Editing a minibinder against a VRR-NUC domain-containing protein

Target, a VRR-NUC domain-containing protein from the Parcubacteria group: MPIPRIKTTKAIVPSEDNECMALANYLRLKGLRFSHIAQETPAGSYQFGVWKPAYKTLKRNKEMGVNQGVPDYIVMIERKGTEKAGPRNNILLFIEMKRELGGKVSTEQSEWINALNKVFGVVAVVCCGFEEAKNFIDAYVK

Starting binder, 65 residues: SRERLRRFGLDRADDEGIEAHARRIFEAFHADLGLDPDDEERPIRALARTYRRLFPDEIEEERRR

Folding the sequences together gives this model.
């Protein structure tokens, strides 16, 4: 009898938002300069159980040049120069966050990530879950 | 799927595995990042996983002998 399957609610893969919040906490803990790149237009809202699209906001964002596919996070790895060697270049990380399971990379995301990885000093990756992102960042901040 | 890779600018050779491609891209554009050699493997593996996720059909071809 599969009663638990309907009411039990366990074995839930963390949402992408939860993975992003964990990443943000880790980046703060490490003292890194970063931001989430909010590019979504609120698609709408529920009002009394009815979906209400946000058409005015969608139109305005399109006119302002909000485009799809930019990775979720930009992270700056700052490096100190020395008097002898002079300044050192920074490293710029882009991270697209996905759930551990079921996350999909869009064509627009693929195009952005491919382009970014051909910029010297830029590394752009897809991370499925916070632990993958932590492992990647640790290469730069350990 | 090879044509899709070219459209996205990966420039992967027909017989190049995804991990070899990720390493080549890292060496071409990221090698001067100042990482310890042991630490470079983490970004390279992350790039390889990334490329597999951009083009899932390529995983099937990579397993082919």
């Amino acid at each position: 009898m599969p009663i638990p399957r309907i009411k039990t609610t366990k074995a839930i893969v963390p949402s992408e938002d939860n993975e992003c919040m964990a990443l943000a906490n880790y980046l703060r803990l490490k003292g890194l300069r970063f931001s989430h790149i909010a590019q979504e237009t609120p698609a709408g809202s529920y009002q009394f159980g009815v979906w209400k699209p946000a058409y005015k906001t969608l139109k305005r964002n399109k006119e302002m040049g909000v485009n799809q596919g930019v990775p979720d996070y930009i992270v700056m790895i700052e490096r100190k120069g020395t008097e002898k060697a002079g300044p050192r270049n920074n490293i710029l990380l882009f991270i697209e966050m996905k759930r551990e399971l079921g996350g999909k990379v869009s064509t627009e995301q693929s195009e952005w990530i491919n382009a970014l990885n051909k910029v010297f000093g830029v590394v752009a990756v897809v991370c499925c879950g916070f632990e993958e992102a932590k492992n990647f960042i640790d290469a730069y901040v350990k | 799927s090879r044509e899709r890779l070219r459209r996205f600018g990966l420039d992967r050779a027909d017989d190049e595995g995804i991990e070899a491609h990720a390493r080549r891209i890292f060496e071409a554009f990221h090698a001067d990042l100042g990482l310890d050699p042991d630490d470079e493997e983490r970004p390279i593996r992350a790039l390889a996983r990334t490329y597999r996720r951009l083009f899932p059909d390529e995983i099937e071809e990579e397993r082919r002998r």

The site on the target centres on a hydrophobic strand, Val122 to Cys128. Around it lie a helix carrying Ser110, Asn114 and Asn117, a loop carrying Phe120, and another helix carrying Glu132, Phe136 and Tyr140. The starting binder lays helix 3 against the strand and also makes contact through helices 1 and 2 and its loops. Every residue named here with a number above 65 is the target's, and the rest are the binder's.

All structures and binding outcomes here are computed, not measured. Each step edits the template, the best design so far.

1. Thr50Phe vs. the template: predicted to be far weaker. Thr50, in helix 3, rests against target Val125 and Val126 and hydrogen-bonds to the Val126 backbone. With phenylalanine, the binder cannot be placed reliably. The ring lacks the hydroxyl and is probably too large to sit so close to the strand. Thr50 stays.

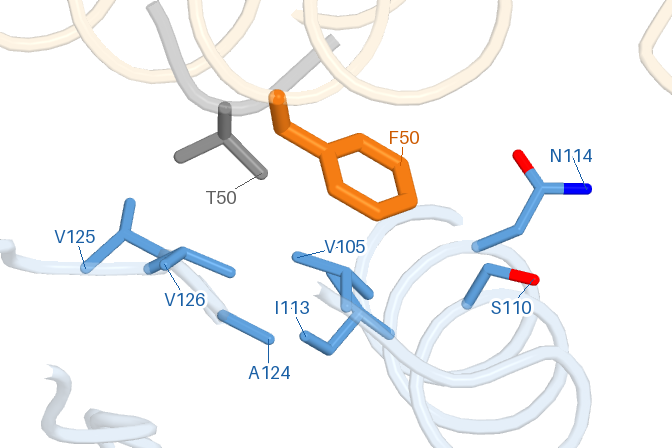
Thr50Phe near target Val125 and Val126, with the old side chain gray, the new one orange and target residues blue. Throughout, dashed lines are the polar contacts of just the one model drawn; the text counts only contacts that most of the models share.

2. Predicted binding strength for the Asp39Leu and Arg53Ile variant seems level with the template. Both positions are in helix 3. Ile53 gives up arginine's salt bridge to Glu132 and hydrogen bond to the Val126 backbone, and lies against Val105 and Val126. Leu39 firms up a marginal contact with Ala139. New packing may offset the lost polar bonds. Neither edit is kept.

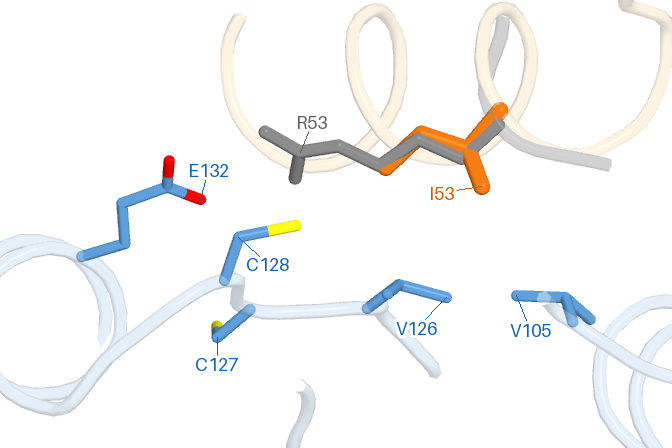
Arg53Ile beside target Val105, Val126 and Glu132.

3. Relative to the template, Arg53Pro makes the design a far poorer binder in the prediction. No dependable bound arrangement emerges. Proline cannot replace arginine's bonds to Val126 and Glu132 and, having no backbone NH, probably also distorts helix 3. The edit is dropped.

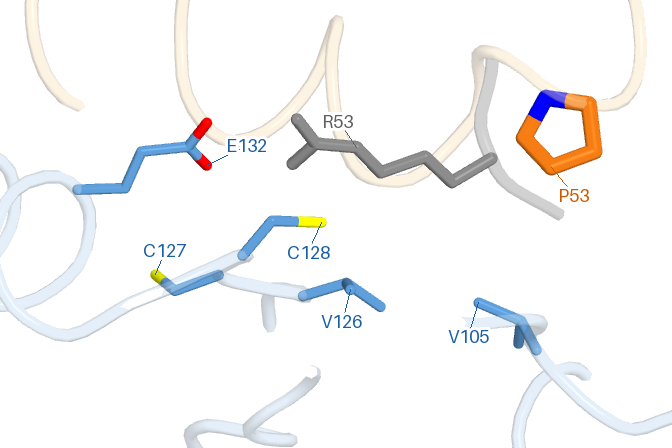
Arg53Pro beside target Val126, Cys128 and Glu132.

4. Leu33Ile with Leu54Ile on the target: predicted improvement. In the loop after helix 2, Ile33 keeps the contact with Ile91 and the backbone hydrogen bond to Arg79, and its backbone also bonds to Arg88. In helix 3, Ile54 keeps Ser110 but leaves Val105 and Ile113, while Ala46 gains Val125. The branched side chains may seat the binder better, though neither can be credited alone. Both enter the template.

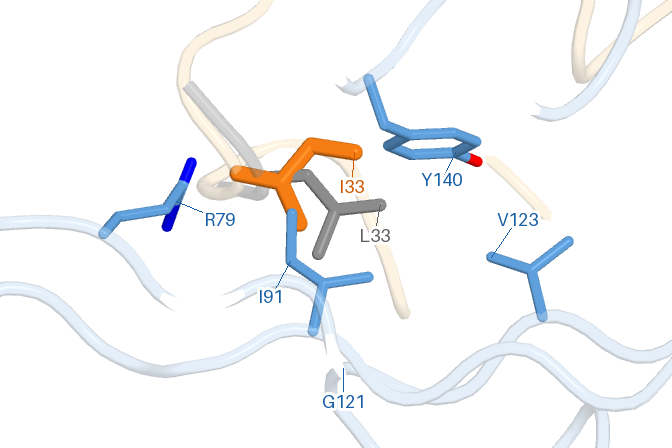
Leu33Ile among target Arg79, Ile91 and Tyr140.

5. Think of Asp39Pro with Thr50Asp as a large downgrade to predicted binding. The model finds no trustworthy placement. Burying a carboxylate against Val125 and Val126 is likely costly, which would agree with step 1 in favoring a small, neutral residue at position 50. The proline may contribute too. Neither edit is kept.

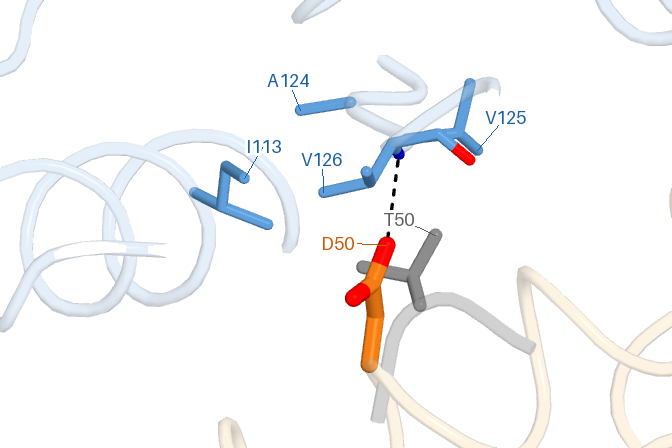
Thr50Asp against target Ala124, Val125 and Val126.

6. Introduce Phe26Leu and what you get is a decline in predicted binding. Phe26, in helix 2, has no consistent target contact, whereas leucine reaches Val123. Helix 1, however, loses the links from Arg4 and Phe8 to Ser110 and from Arg7 to Glu111. In this template the ring may help position that helix. The template stands.

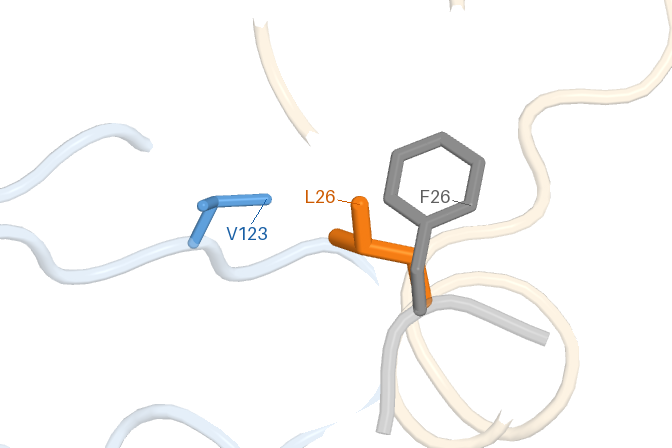
Phe26Leu near target Val123.

7. Phe8Leu vs. the template: weaker, as modelled. Phe8, in helix 1, spans target Ser110 and Asn114, while leucine reaches only Asn114. The broad ring probably covers this helical surface better, and it stays.

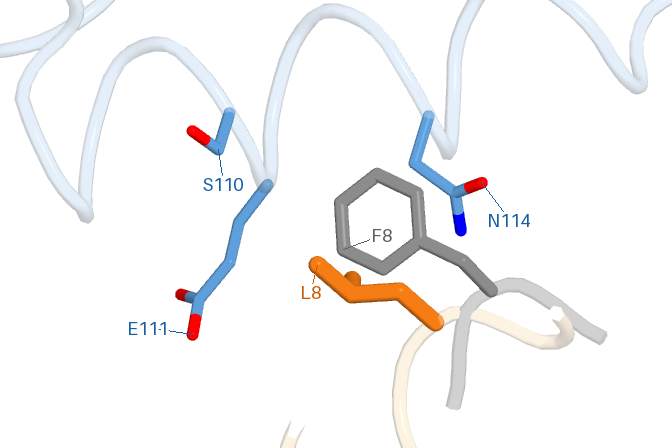
Phe8Leu facing target Ser110, Glu111 and Asn114.

8. Computed binding strength for the Phe29Asn variant seems far higher than for the template. At the end of helix 2, Phe29 leans on Lys118 and Phe120. Asparagine instead hydrogen-bonds to the backbone of Asn117, Val119 and Val122, and the main-chain bond to Gly121 persists. Its amide, both donor and acceptor, appears to satisfy a target turn that a ring can only cover. Elsewhere, Arg42 gains a salt bridge to Asp138. Asn29 enters the template.

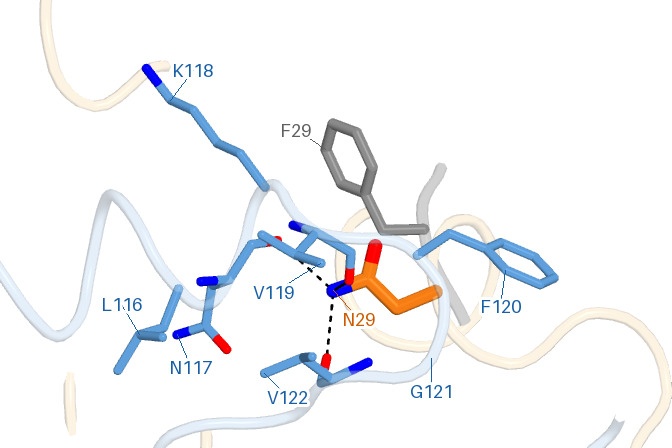
Phe29Asn at the target segment from Leu116 to Val122.

9. Relative to the template, Phe26Leu with Asp32His makes the design a better predicted binder. Leu26 only grazes Val123 and Tyr140, and loop position 32 has no lasting contact before or after. The neighbours shift: His30 leaves Ile91, Val123 and Tyr140 to join Asn29 against Phe120, and the Ala31 backbone bonds to Tyr140. Since Phe26Leu alone is unfavorable in step 6, the gain may reflect His32, the Asn29 background or the combination. Both edits are carried forward.

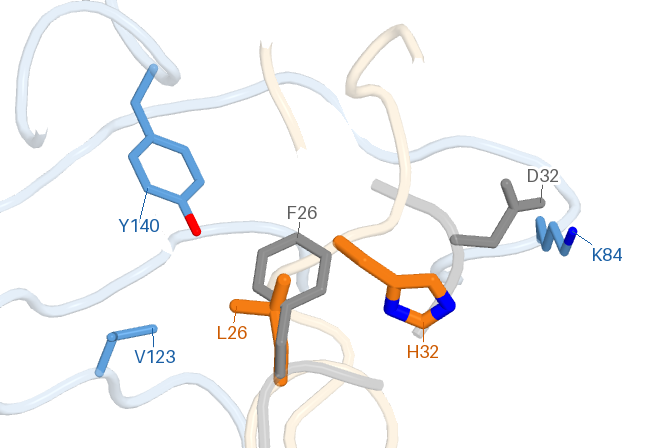
Phe26Leu and Asp32His with target Lys84, Val123 and Tyr140.

10. Arg4Asn on the target: probable impairment, by the prediction. Arg4, in helix 1, hydrogen-bonds to Ser110, and asparagine seems too short to reach. Phe8 also loses touch with Glu111. Arg4 stays.

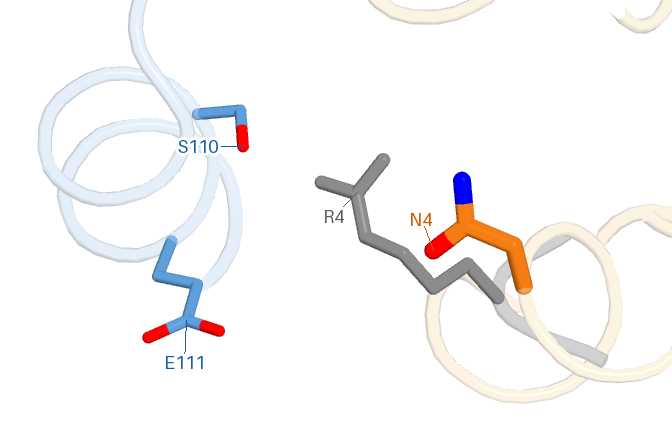
Arg4Asn near target Ser110 and Glu111.

11. Think of Arg53His as a downgrade to modelled binding. Histidine lies against Val126 and Cys128 but forms neither the hydrogen bond to the Val126 backbone nor the Glu132 salt bridge. Step 2 absorbs the same losses, perhaps because its hydrophobic edits compensate where histidine does not. Arg53 stays.

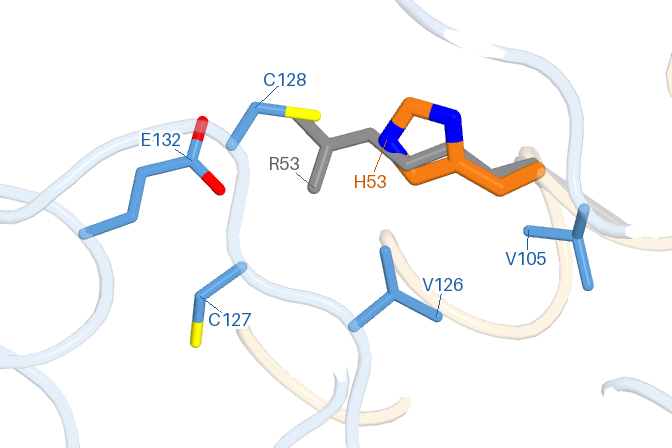
Arg53His beside target Val126, Cys128 and Glu132.

12. Introduce His30Asn and Ile33Ala and what you get is a decline in expected binding. Asn30 still touches Phe120, although Asn29 no longer does. Ala33 keeps the backbone bond to Arg79 but loses isoleucine's packing against Lys84 and Ala85. That lost bulk is a plausible cause, but the edits are not tested apart. Both are dropped.

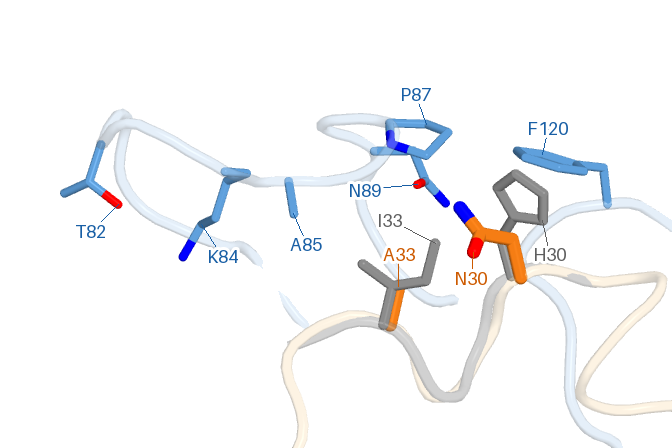
Ile33Ala and His30Asn with target Lys84, Ala85 and Phe120.

13. Arg49Asn vs. the template: about equivalent in the prediction. This helix 3 position trades packing and a salt bridge with Glu132 for a hydrogen bond to it. A neutral polar partner may suffice while Arg53 still pairs with that charge. The template keeps Arg49.

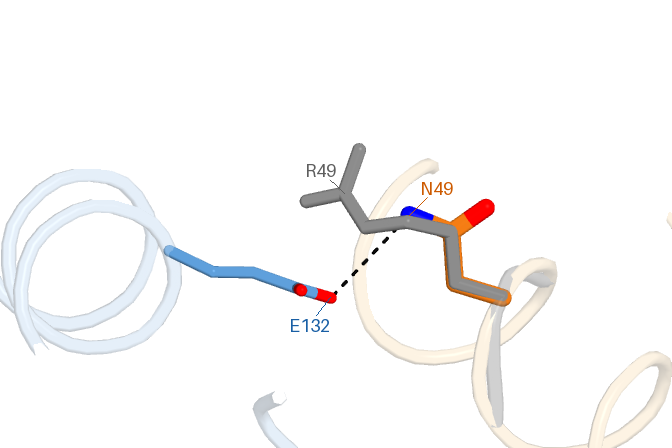
Arg49Asn opposite target Glu132.

14. Predicted binding strength for the Ala46His and Tyr51Lys variant seems far lower than for the template. In helix 3, Ala46 fits against Val125 and Phe136. Histidine leaves Val125 and engages Glu132, Asn135 and Phe136. Lys51 loses tyrosine's hydrogen bonds to Asn114 and Asn117 and merely brushes Asn114. Crowding at 46, lost bonds at 51 or both could outweigh the new contacts. Neither edit is kept.

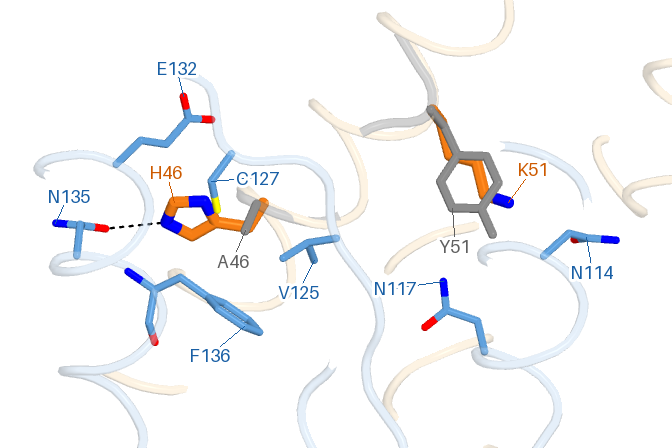
Ala46His and Tyr51Lys with target Asn114, Asn117, Val125 and Phe136.

15. Relative to the template, Asn29Ile with Ala31Ser makes the design a poorer binder, as computed. Ile29 touches Ile91, Phe120 and Gly121, but the hydrogen bonds to the target turn are gone. Ser31 bonds to Lys84 in place of Tyr140. The result fits a need for the amide at 29, though the altered loop may also matter. The template stands.

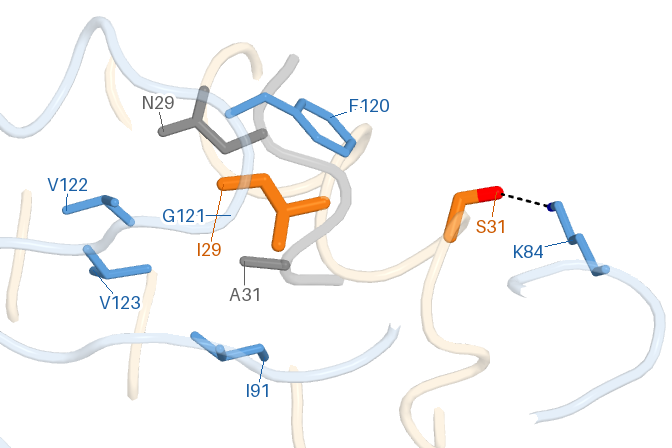
Asn29Ile and Ala31Ser near target Lys84, Ile91 and Phe120, with the old binder laid onto the new pose.

16. Arg4Leu with Ile33Glu on the target: predicted impairment. Leu4 loses the Ser110 hydrogen bond, as Asn4 does in step 10. Glu33 keeps the backbone bond to Arg79 and touches Lys84, but forms no salt bridge with it and loses Ala85. Either edit could be responsible, and both are dropped.

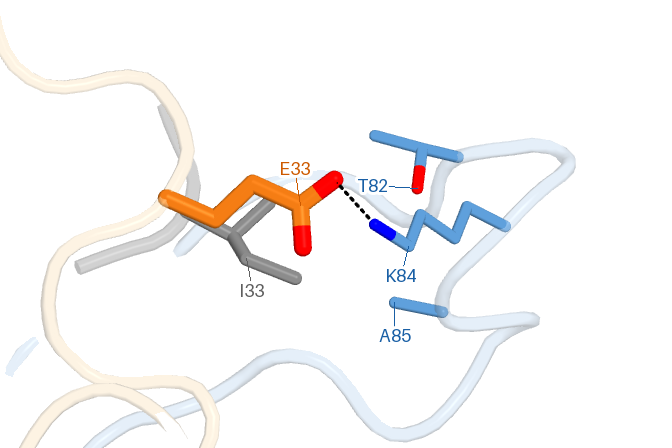
Ile33Glu beside target Thr82, Lys84 and Ala85.

17. Think of Ile25Gln as an expected downgrade to binding. Ile25, in helix 2, rests on Asn117. Glutamine keeps that contact and adds a hydrogen bond to the Asn117 backbone, but Asn29 loses its Val119 bond and its Phe120 contact. The new bond seems to come at the expense of a better-placed neighbour. Ile25 stays.

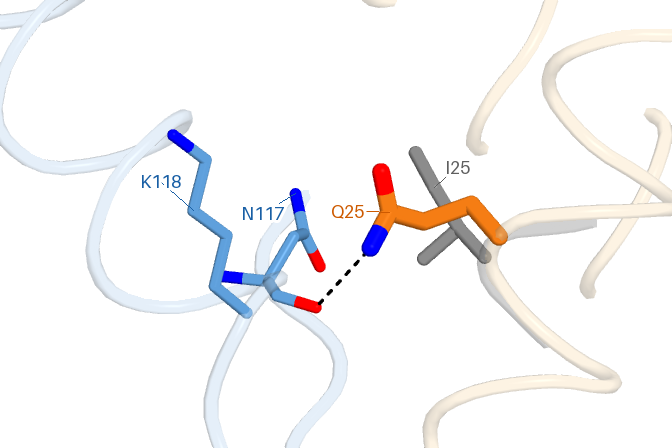
Ile25Gln next to target Asn117 and Lys118.

18. Introduce Asn29Ala and Leu35Ile and what you get is a steep decline in predicted binding. Ala29 retains the main-chain bond to Gly121 but has no amide for Asn117, Val119 and Val122. In the loop, Ile35 loses leucine's contact with Tyr140, and the backbone bonds from Ala31 to Tyr140 and Ile33 to Arg79 disappear. Both edits plausibly loosen this region, and neither is kept.

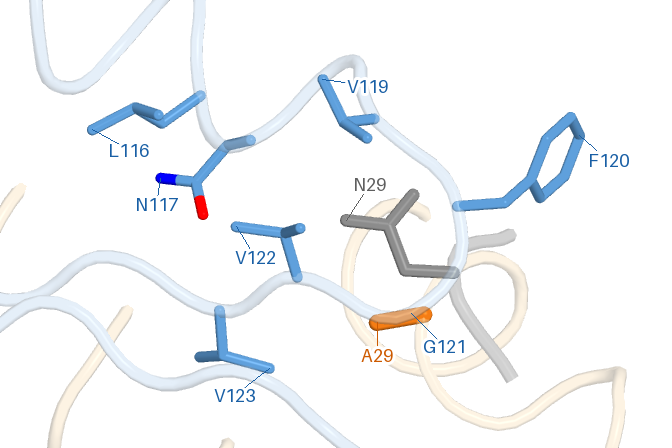
Asn29Ala among target Asn117, Val119, Gly121 and Val122.

19. Leu26Arg vs. the template: computed to be weaker. Leucine's faint contacts with Val123 and Tyr140 vanish, which alone explains little. Nearby, Asn29 and His30 leave Phe120 and Ala31 loses its bond to Tyr140, suggesting that the long, charged side chain rearranges the loop. Leu26 stays.

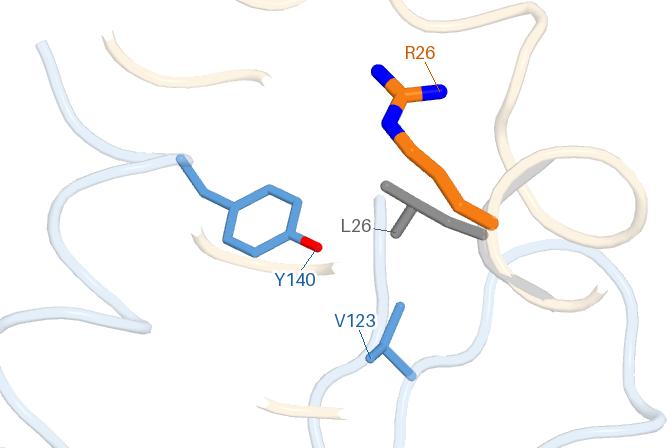
Leu26Arg near target Val123 and Tyr140.

The best design overall is the template from step 9, carrying Phe26Leu, Phe29Asn, Asp32His, Leu33Ile and Leu54Ile. It is predicted to bind far better than the start, with a confidently modelled interface.

Final sequence: SRERLRRFGLDRADDEGIEAHARRILEANHAHIGLDPDDEERPIRALARTYRRIFPDEIEEERRR

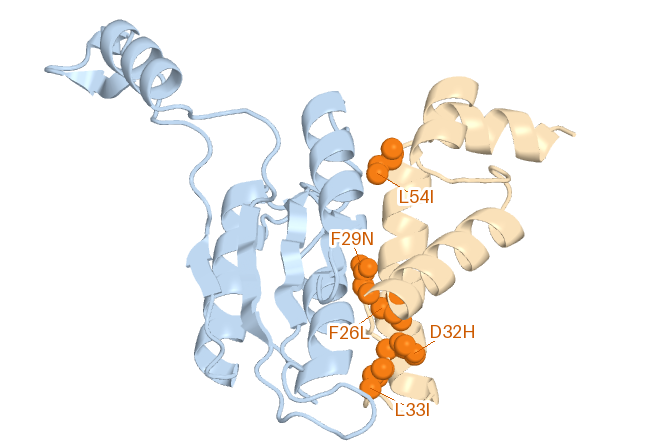
The final complex, with the target pale blue, the binder pale orange and side chains that differ from the start as orange spheres.

Against this target, the predictions most clearly favor asparagine at binder position 29, bonding to the backbone of the turn from Asn117 to Val122. Along the hydrophobic strand they favor the small, neutral Thr50, whose hydroxyl can pair with the Val126 backbone. Arg53 links that strand to Glu132, though isoleucine is tolerated there alongside Leu39, and position 49 accepts arginine or asparagine. On the target helix from Ser110 to Asn117, they favor a long hydrogen-bond donor at 4, an aromatic ring at 8 and a nonpolar side chain at 25.

Paired edits give less certain support for isoleucine at 33, leucine at 35, alanine at 46 and tyrosine at 51. Leucine at 26 is favored only in the company of Asn29 and His32. The predictions argue against bulk or negative charge at 50, proline or histidine at 53, arginine at 26, and new contacts that disturb the hydrogen bonds of Asn29.